The target is a 3D domain-containing protein from the Bacillus cereus group, and the sequence used here may be only one domain of it.

Target sequence: MREAKESARPVMPEKTSSDKSDPPTAKDTSVSKTIMGIGTAYTLNEPGVTGITASGKTIQPGMIAMDRSVPMGTRVRITCDSYPYINGIYTVEDRGGAIKGNIVDIYMTDADRMNDFGRRDIKIEFLN

The binder is a nanobody, numbered sequentially along its chain and not by an antibody scheme.

Starting design: EVQLVESGGGLVQAGGSLRLSCVASGITISEHMMAWYRQPPGNERDWVATIDPLGTEYADSVKGRFTVSRDNAKNTLYLQMNSLEPEDTATYYCWDQRNDIWGQGTLVTVSS

A model of the two together, with the target as the first chain:
């Protein structure tokens, strides 16, 4: 439920006209940094346990955990050649004790998908 | 250039059904994850359903009542909503995860 704190990701950033002093354009699709890393996956196993991320949001598809040196809210494009179904843009909203360095832990709603993904090489592109 | 446009929302009585559409242009939606989200009035956006080539997933609150599907020839994502409840009242959005693109939303109001 929503008494948690903030909007969950993904929040729609580019809505119509903006009079909130944002420039009228756009989203920045440029890549500021590219690294190679390891993808893993996690899911919520307990019914009735609310999955609240380290950033205080209800965990939802599109959210990932990364090392704490990566600021919350950072957007990354992940590419996994061996499992291209997960390719796309994710937002860092979570942490984990084992999630350090170039490891990305990808939230998945289904344990079978988590197990099928396993542990795989990924490309990580940090977006501006 | 790249757009997602939702339609099909409206006013419906509890117990009723609606089918929402999300037409994509400028991208082809068939090979990657697409999702439906909803934002109830005064609340944050919540995940509803996801579809990719491997299958579909649903939030617990809609399982068994909602079905997401995709028509690749029309480049359109659908959400069939059955057994609607007042708590389903929200603006519904489609999301293209590959490009992080959202539609403008379509309002669904379920009256008791």
């Amino acid at each position: 439920m929503r008494e948690a704190k903030e909007s969950a990701r993904p929040v729609m950033p580019e809505k119509t006209s903006s009079d909130k002093s944002d420039p009228p354009t756009a989203k920045d699709t440029s890549v500021s940094k590219t690294i190679m890393g390891i993808g893993t996956a996690y899911t919520l196993n307990e019914p009735g346990v609310t999955g609240i991320t380290a950033s205080g949001k209800t965990i939802q598809p599109g959210m990932i955990a990364m090392d704490r040196s990566v600021p919350m809210g950072t957007r990354v494009r992940i590419t996994c050649d061996s499992y291209p179904y997960i390719n796309g843009i994710y937002t860092v909203e979570d942490r984990g004790g084992a999630i350090k360095g170039n490891i990305v832990d990808i939230y998945m709603t289904d344990a079978d998908r988590m197990n099928d993904f396993g542990r795989r090489d990924i490309k990580i592109e940090f977006l501006n | 250039e790249v757009q997602l446009v939702e339609s099909g929302g409206g006013l419906v009585q509890a117990g009723g059904s609606l089918r929402l559409s999300c037409v994509a242009s400028g991208i082809t939606i068939s090979e990657h994850m697409m999702a439906w989200y909803r934002q109830p009035p005064g609340n944050e956006r919540d995940w509803v359903a996801t579809i990719d080539p491997l299958g579909t997933e649903y939030a617990d609150s809609v399982k068994g009542r909602f079905t997401v599907s995709r028509d690749n020839a029309k480049n359109t994502l659908y959400l069939q909503m059955n057994s609607l409840e007042p708590e389903d009242t929200a603006t519904y959005y489609c999301w293209d995860q590959r490009n992080d693109i959202w539609g403008q939303g379509t309002l669904v109001t379920v009256s008791s």

The site centers on the target's Y85 to Y90, where a short helix leads into a strand. Around this stretch lie the Q60 to G62 loop, a patch formed by T109, D110 and R113, the basic residues K27 and R75, and part of the N-terminal region. The nanobody meets it with CDR2, CDR3 and several framework residues.

All structures and effects here are computed, not measured, and each outcome comes from comparing predicted interfaces. Every variant is built on the running best, initially the starting design.

## Variant 1: R98D

For binding to the target, R98D is predicted to be strongly detrimental. R98, in the binder's CDR3, only brushes the target's P84 and N87 to I89, and aspartate is equally peripheral, grazing R77, N87 and G88. The nanobody shifts, however, and loses contacts with the target's M12 and Y90. The charge reversal may act through the loop's shape or placement.

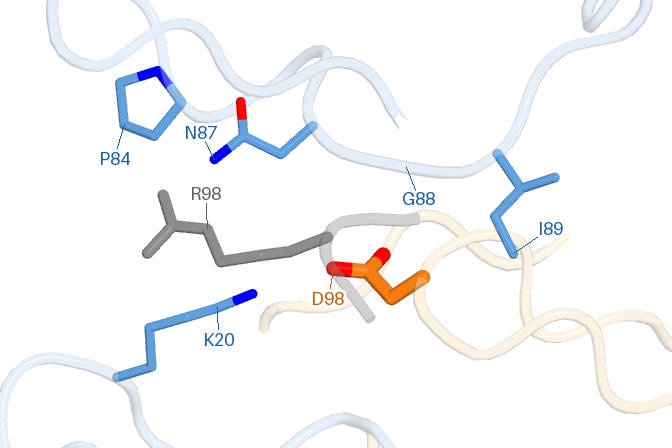
R98D near the target's K20, P84 and N87 to I89, with the old side chain gray, the new one orange and target residues blue. Only one of the repeated predictions is pictured each time, with dashes for its possible hydrogen bonds; only those that persist from model to model count as bonds in the text.

## Variant 2: D52N

D52N yields a binder that, compared to the running best, is predicted to grip the target far less firmly. D52, in CDR2, forms a salt bridge with the target's R113. Asparagine is similar in size but neutral, and merely skims Y85. The binder moves and its Y37 loses a hydrogen bond to the target's P61 backbone. New contacts between the binder's E57 and the target's T109 do not compensate, suggesting that the charge pair is an anchor.

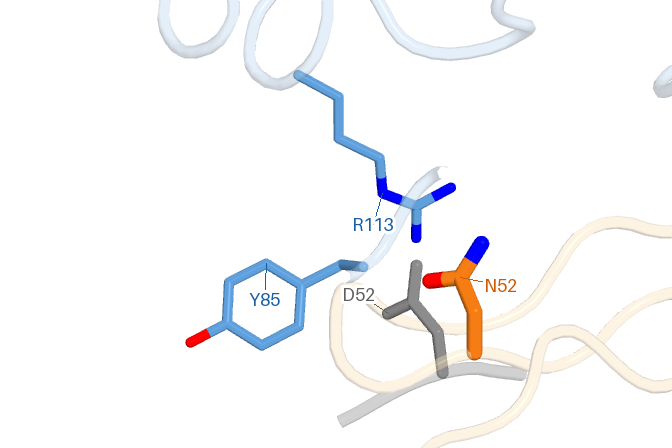
D52N with the target's Y85 and R113.

## Variant 3: N99R

With N99R, predicted binding suffers. Both side chains at this CDR3 position make only glancing contact with the target's I89, but the binder repositions, and its R45 and W102 leave the target's M12. The neighboring D100 pairs with the target's R75, so an added positive charge may be unwelcome here.

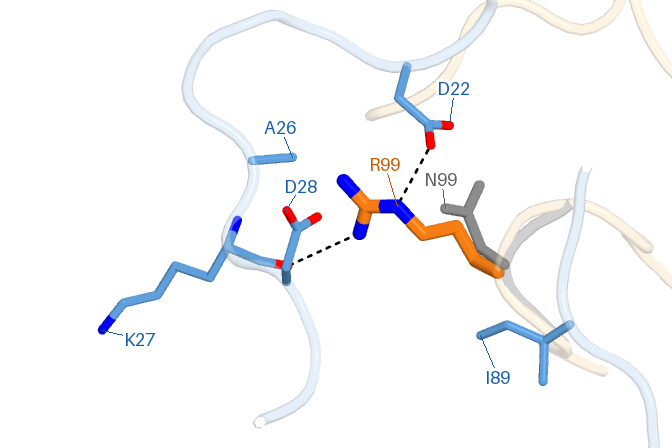
N99R near the target's D22, A26, K27, D28 and I89, with the old binder laid onto the new pose.

## Variant 4: R98Q

R98Q is computed to be highly detrimental to binding. Glutamine replaces arginine's faint contacts with a backbone hydrogen bond to the target's R77, while the docking changes and the binder's W102 parts from the target's M12. A neutral side chain fares badly too, so the negative charge of R98D cannot be the whole problem.

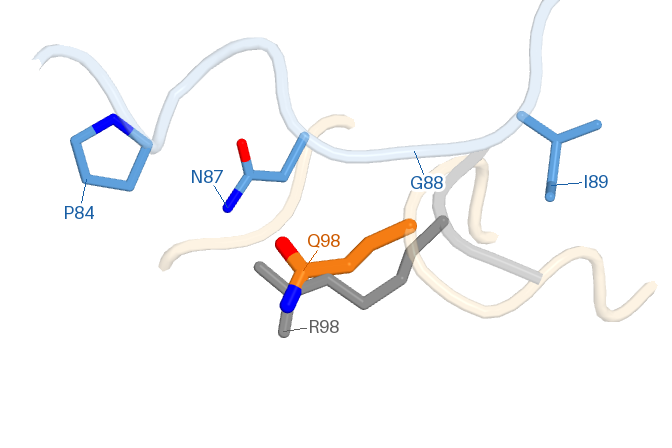
R98Q beside the target's P84, N87, G88 and I89.

## Variant 5: L54P

L54P gives a binder expected to hold the target much less firmly than the running best. L54, in CDR2, rests against the target's Y83, Y85 and R113, a good hydrophobic match for two aromatic rings and an arginine stem. Proline keeps no steady contact, and the binder settles differently. Its constrained backbone may also distort the loop that carries D52.

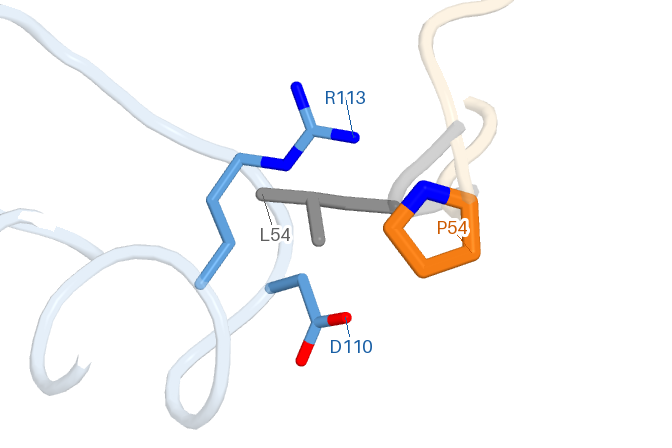
L54P with the target's D110 and R113, the old binder superimposed on the new pose.

## Variant 6: D52Y

Modelled binding suffers severely with D52Y. Tyrosine replaces the small acid that pairs with the target's R113 with a bulky, neutral ring. The prediction finds no reliable placement for this binder, so its contacts cannot be interpreted, though the result fits a need for aspartate here.

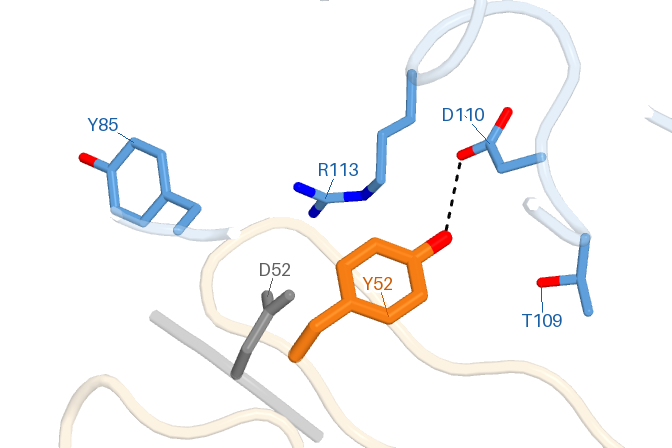
D52Y with the target's Y85, T109, D110 and R113.

## Variant 7: R98N

For predicted binding, R98N is sharply detrimental. Asparagine retains only light contact with the target's N87 and G88. As the complex rearranges, the binder's Q97 loses its contact with the target's Y90, although E57 gains a hydrogen bond to the target's T109. Arginine's length or charge may help position CDR3, but its own contacts do not show how.

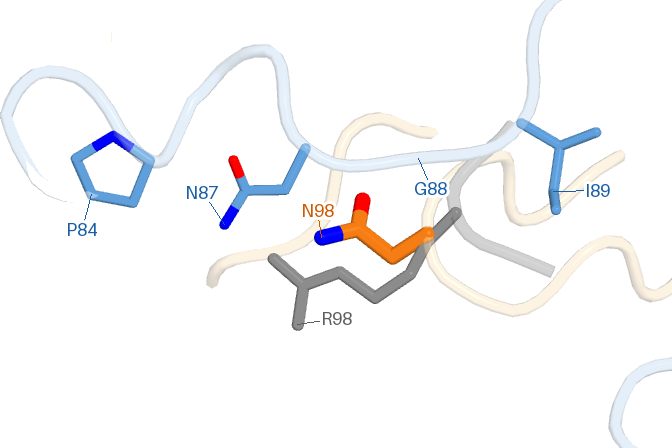
R98N next to the target's P84, N87, G88 and I89.

## Variant 8: L54A

L54A yields a binder with a weaker predicted grip than the running best. Alanine still meets the target's Y85 but no longer reaches Y83 or R113, and the displaced binder loses contacts with M12. The penalty is milder than with proline, consistent with alanine keeping part of the hydrophobic contact and an ordinary backbone.

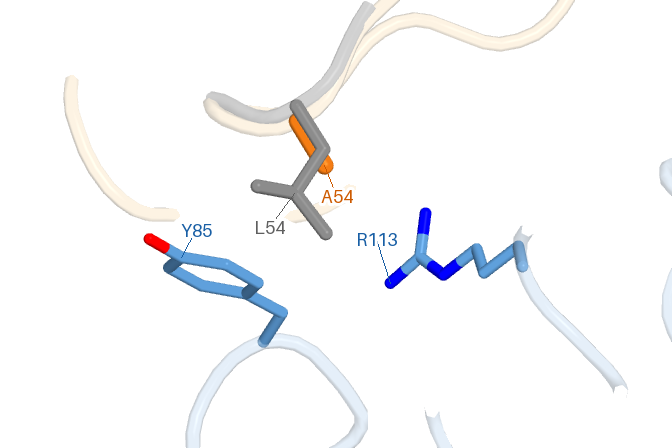
L54A with the target's Y85 and R113, the old binder overlaid on the new pose.

## Variant 9: W95F

As for W95F, binding is predicted to suffer. W95, at the base of CDR3, lies against the target's P10, a common pairing of aromatic ring and proline. Phenylalanine makes no consistent target contact, and the binder changes position. The larger indole is probably needed to reach the target.

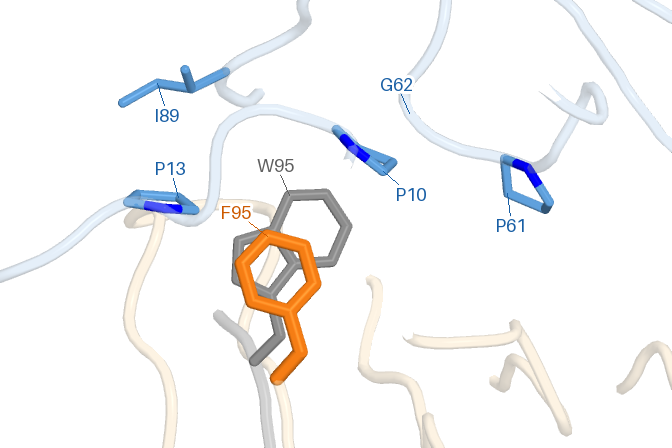
W95F among the target's P10, P13, P61, G62 and I89.

## Variant 10: Q97L

For binding to the target, Q97L is predicted to be beneficial. Q97, in CDR3, lies along the target's G88 and Y90 and hydrogen bonds to the I89 backbone through both its side chain and its main chain. Leucine gives up the side-chain bond but keeps the main-chain bond and the Y90 contact. The pose adjusts, bringing the binder's W95 against the target's G62. A nonpolar side chain seems to suit this surface better than an amide, and Q97L is carried forward as the running best.

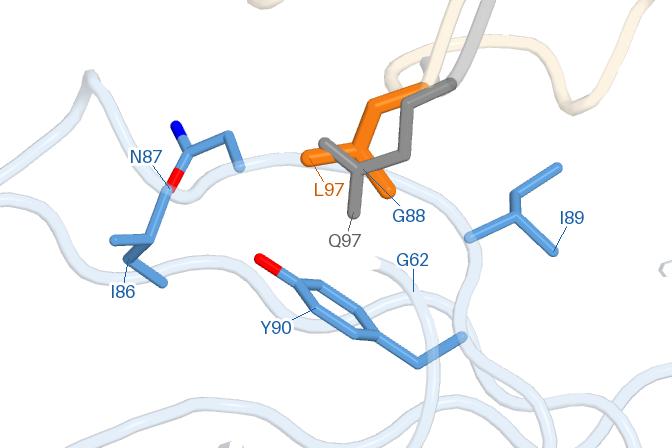
Q97L with the target's G62 and I86 to Y90.

## Variant 11: N99D

N99D yields a binder that, compared to the running best, is expected to grip the target more firmly. Like asparagine, aspartate only grazes the target's I89, so direct contacts do not explain the gain. Together with N99R, the result suggests a longer-range preference for negative charge near the target's basic residues. The running best becomes Q97L+N99D.

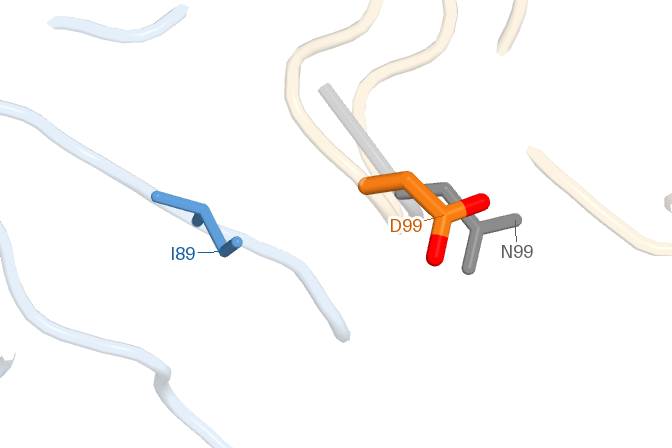
N99D beside the target's I89.

## Variant 12: R98P

With R98P, computed binding suffers badly. Proline brushes the same target residues as arginine, N87 to I89, yet the binder sits differently. The contacts again offer no explanation. Proline may strain the loop, but the feature shared by all the substitutions here is simply the loss of arginine.

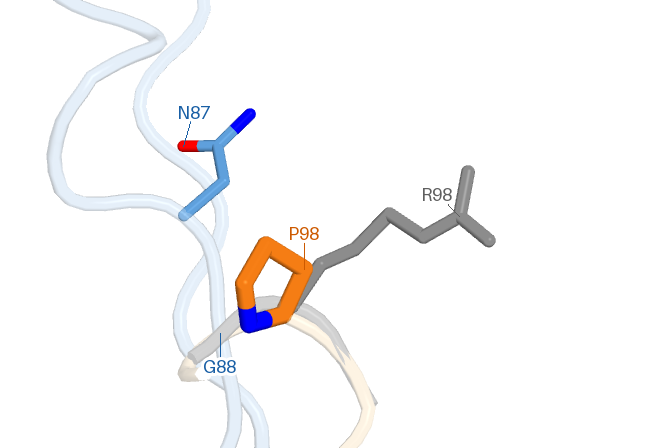
R98P near the target's N87 and G88.

## Variant 13: E57Q

For binding, E57Q is predicted to be about neutral. E57, in CDR2, sits against the target's D110, placing like charges close together. Glutamine keeps the contact without that repulsion, and the binder's L54 picks up the target's Y83. The repulsion may be weak, perhaps screened by solvent or offset by the target's R113. The running best keeps E57.

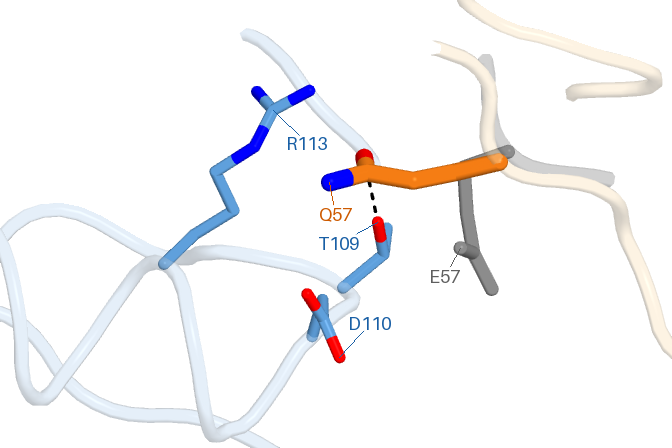
E57Q with the target's T109, D110 and R113.

## Variant 14: L97P

L97P produces a binder predicted to grip far less firmly than the running best. Proline retains a main-chain hydrogen bond with the target's I89 but loses leucine's contacts with G88 and Y90. In the altered pose, the target's R77 gains a backbone hydrogen bond from the binder's R98 and a salt bridge with D99. These do not make up the loss, suggesting that position 97 needs a side chain that reaches Y90.

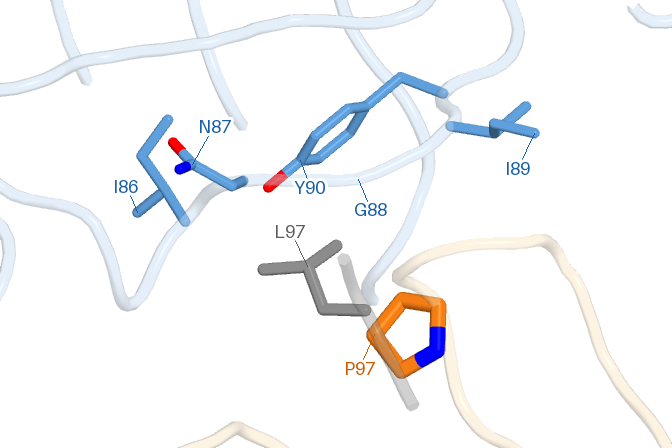
L97P along the target's I86 to Y90.

## Variant 15: L54Y

In the case of L54Y, modelled binding suffers. Tyrosine keeps leucine's contacts with the target's Y85 and R113, adds Y83 and hydrogen bonds to D116. The richer contacts do not account for the outcome. The binder does move, so the larger ring may fit only at a cost to the rest of the interface.

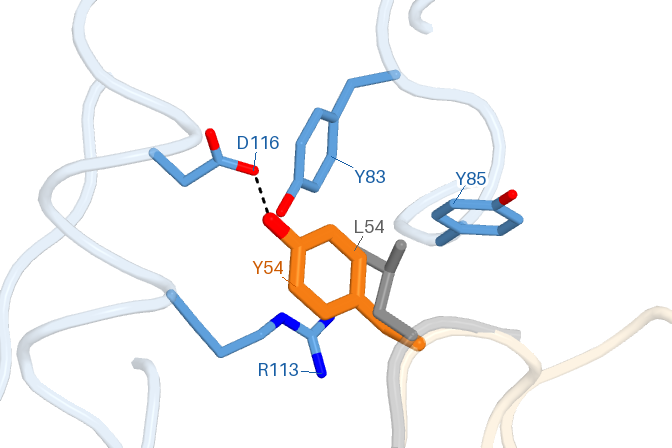
L54Y with the target's Y83, Y85, R113 and D116.

## Variant 16: L97Q

L97Q, which restores the original glutamine while keeping D99, is predicted to be detrimental. The side-chain hydrogen bond to the target's I89 backbone returns and the Y90 contact remains, but the G88 contact goes as the binder shifts. Leucine is thus favored with either asparagine or aspartate at position 99, perhaps because the amide's hydrogen bond does not repay the cost of shedding water.

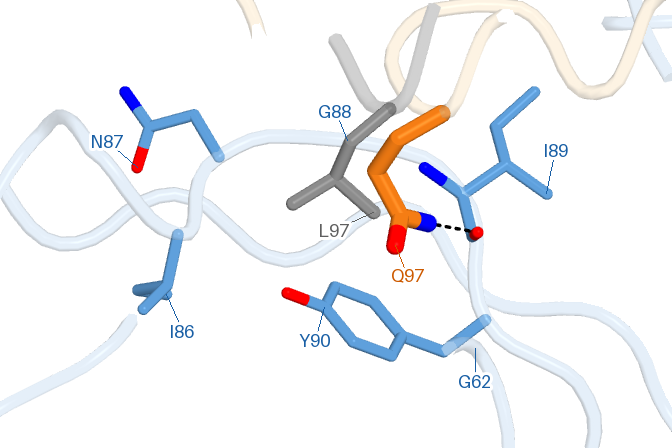
L97Q with the target's G62 and I86 to Y90.

## Variant 17: M33I

M33I yields a binder expected to hold the target less firmly than the running best. M33, in CDR1, is at the fringe of the target's Y85, whereas isoleucine presses against Y85 and I86. The binder is displaced, its W47 losing a backbone hydrogen bond to the target's Q60 and its L97 losing contact with G88. The stiffer, branched side chain seems to gain local contact at the expense of the overall fit.

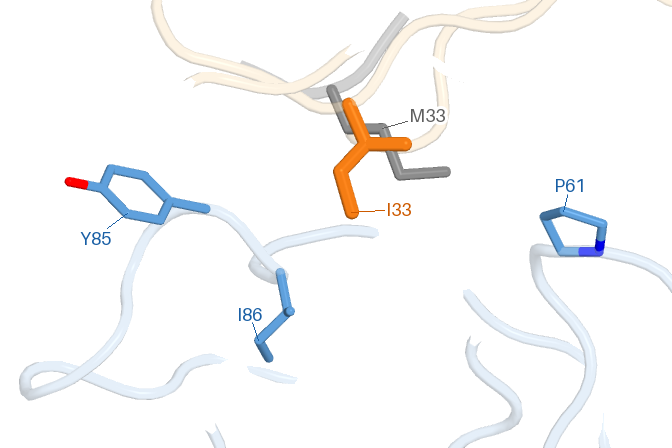
M33I with the target's P61, Y85 and I86.

## Variant 18: D52E

With D52E, predicted binding suffers greatly. Glutamate preserves the salt bridge with the target's R113 and also lies against that residue, but the nanobody is repositioned. Charge alone is therefore not enough. Aspartate's shorter reach probably sets the spacing between CDR2 and the target.

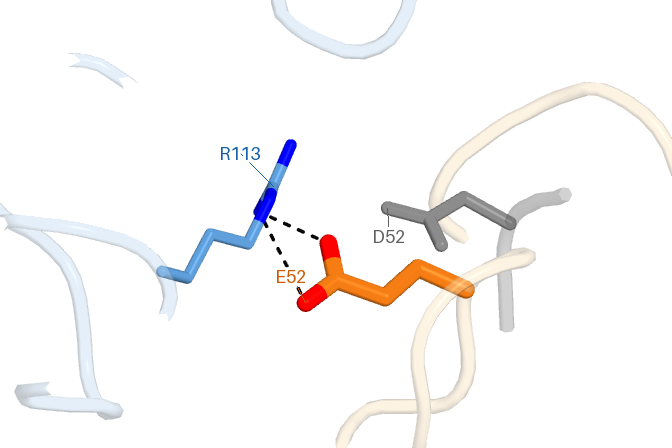
D52E with the target's R113.

## The resulting design

The overall best is Q97L+N99D. It is predicted to bind far better than the starting design, and its modelled interface is confident.

Final design: EVQLVESGGGLVQAGGSLRLSCVASGITISEHMMAWYRQPPGNERDWVATIDPLGTEYADSVKGRFTVSRDNAKNTLYLQMNSLEPEDTATYYCWDLRDDIWGQGTLVTVSS

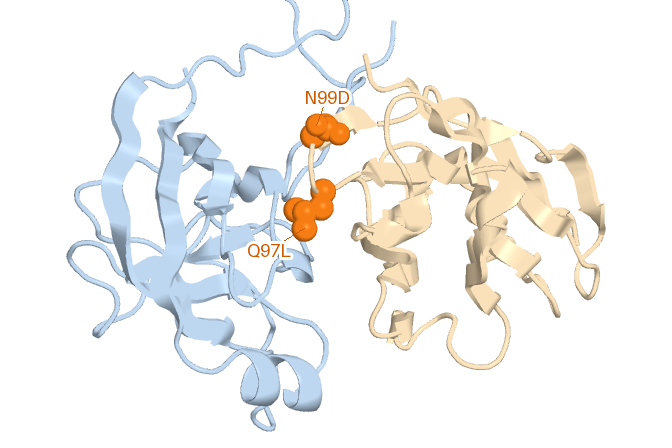
The final complex, with the target pale blue, the binder pale orange and the side chains that differ from the start as orange spheres.

## What this target wants

In CDR2, the predictions favor aspartate at 52 to pair with the target's R113, and a medium-sized hydrophobic residue, leucine, at 54 against Y85 and R113. Position 57 accepts glutamate or glutamine.

In CDR3, they favor leucine at 97, covering the target's G88 and Y90 while its backbone bonds to I89, along with tryptophan at 95, arginine at 98 and aspartate at 99. The last two matter despite making little direct contact. In the final model, the binder's W95 meets the target's R9 and G62, and D100 forms salt bridges with R9, K27 and R75. The framework's Y37, R45 and W47 engage the target's Q60 and P61. These three positions and D100 are untested, so their importance is inferred from contacts alone.

The predictions argue against replacing D52 or R98, against proline at 54 or 97, and against positive charge at 99. They also disfavor shrinking W95, changing the size of L54 and putting isoleucine at 33. On this target, added contacts often accompany weaker predicted binding when the nanobody moves to make them, so a mutation is best judged by its effect on the whole interface.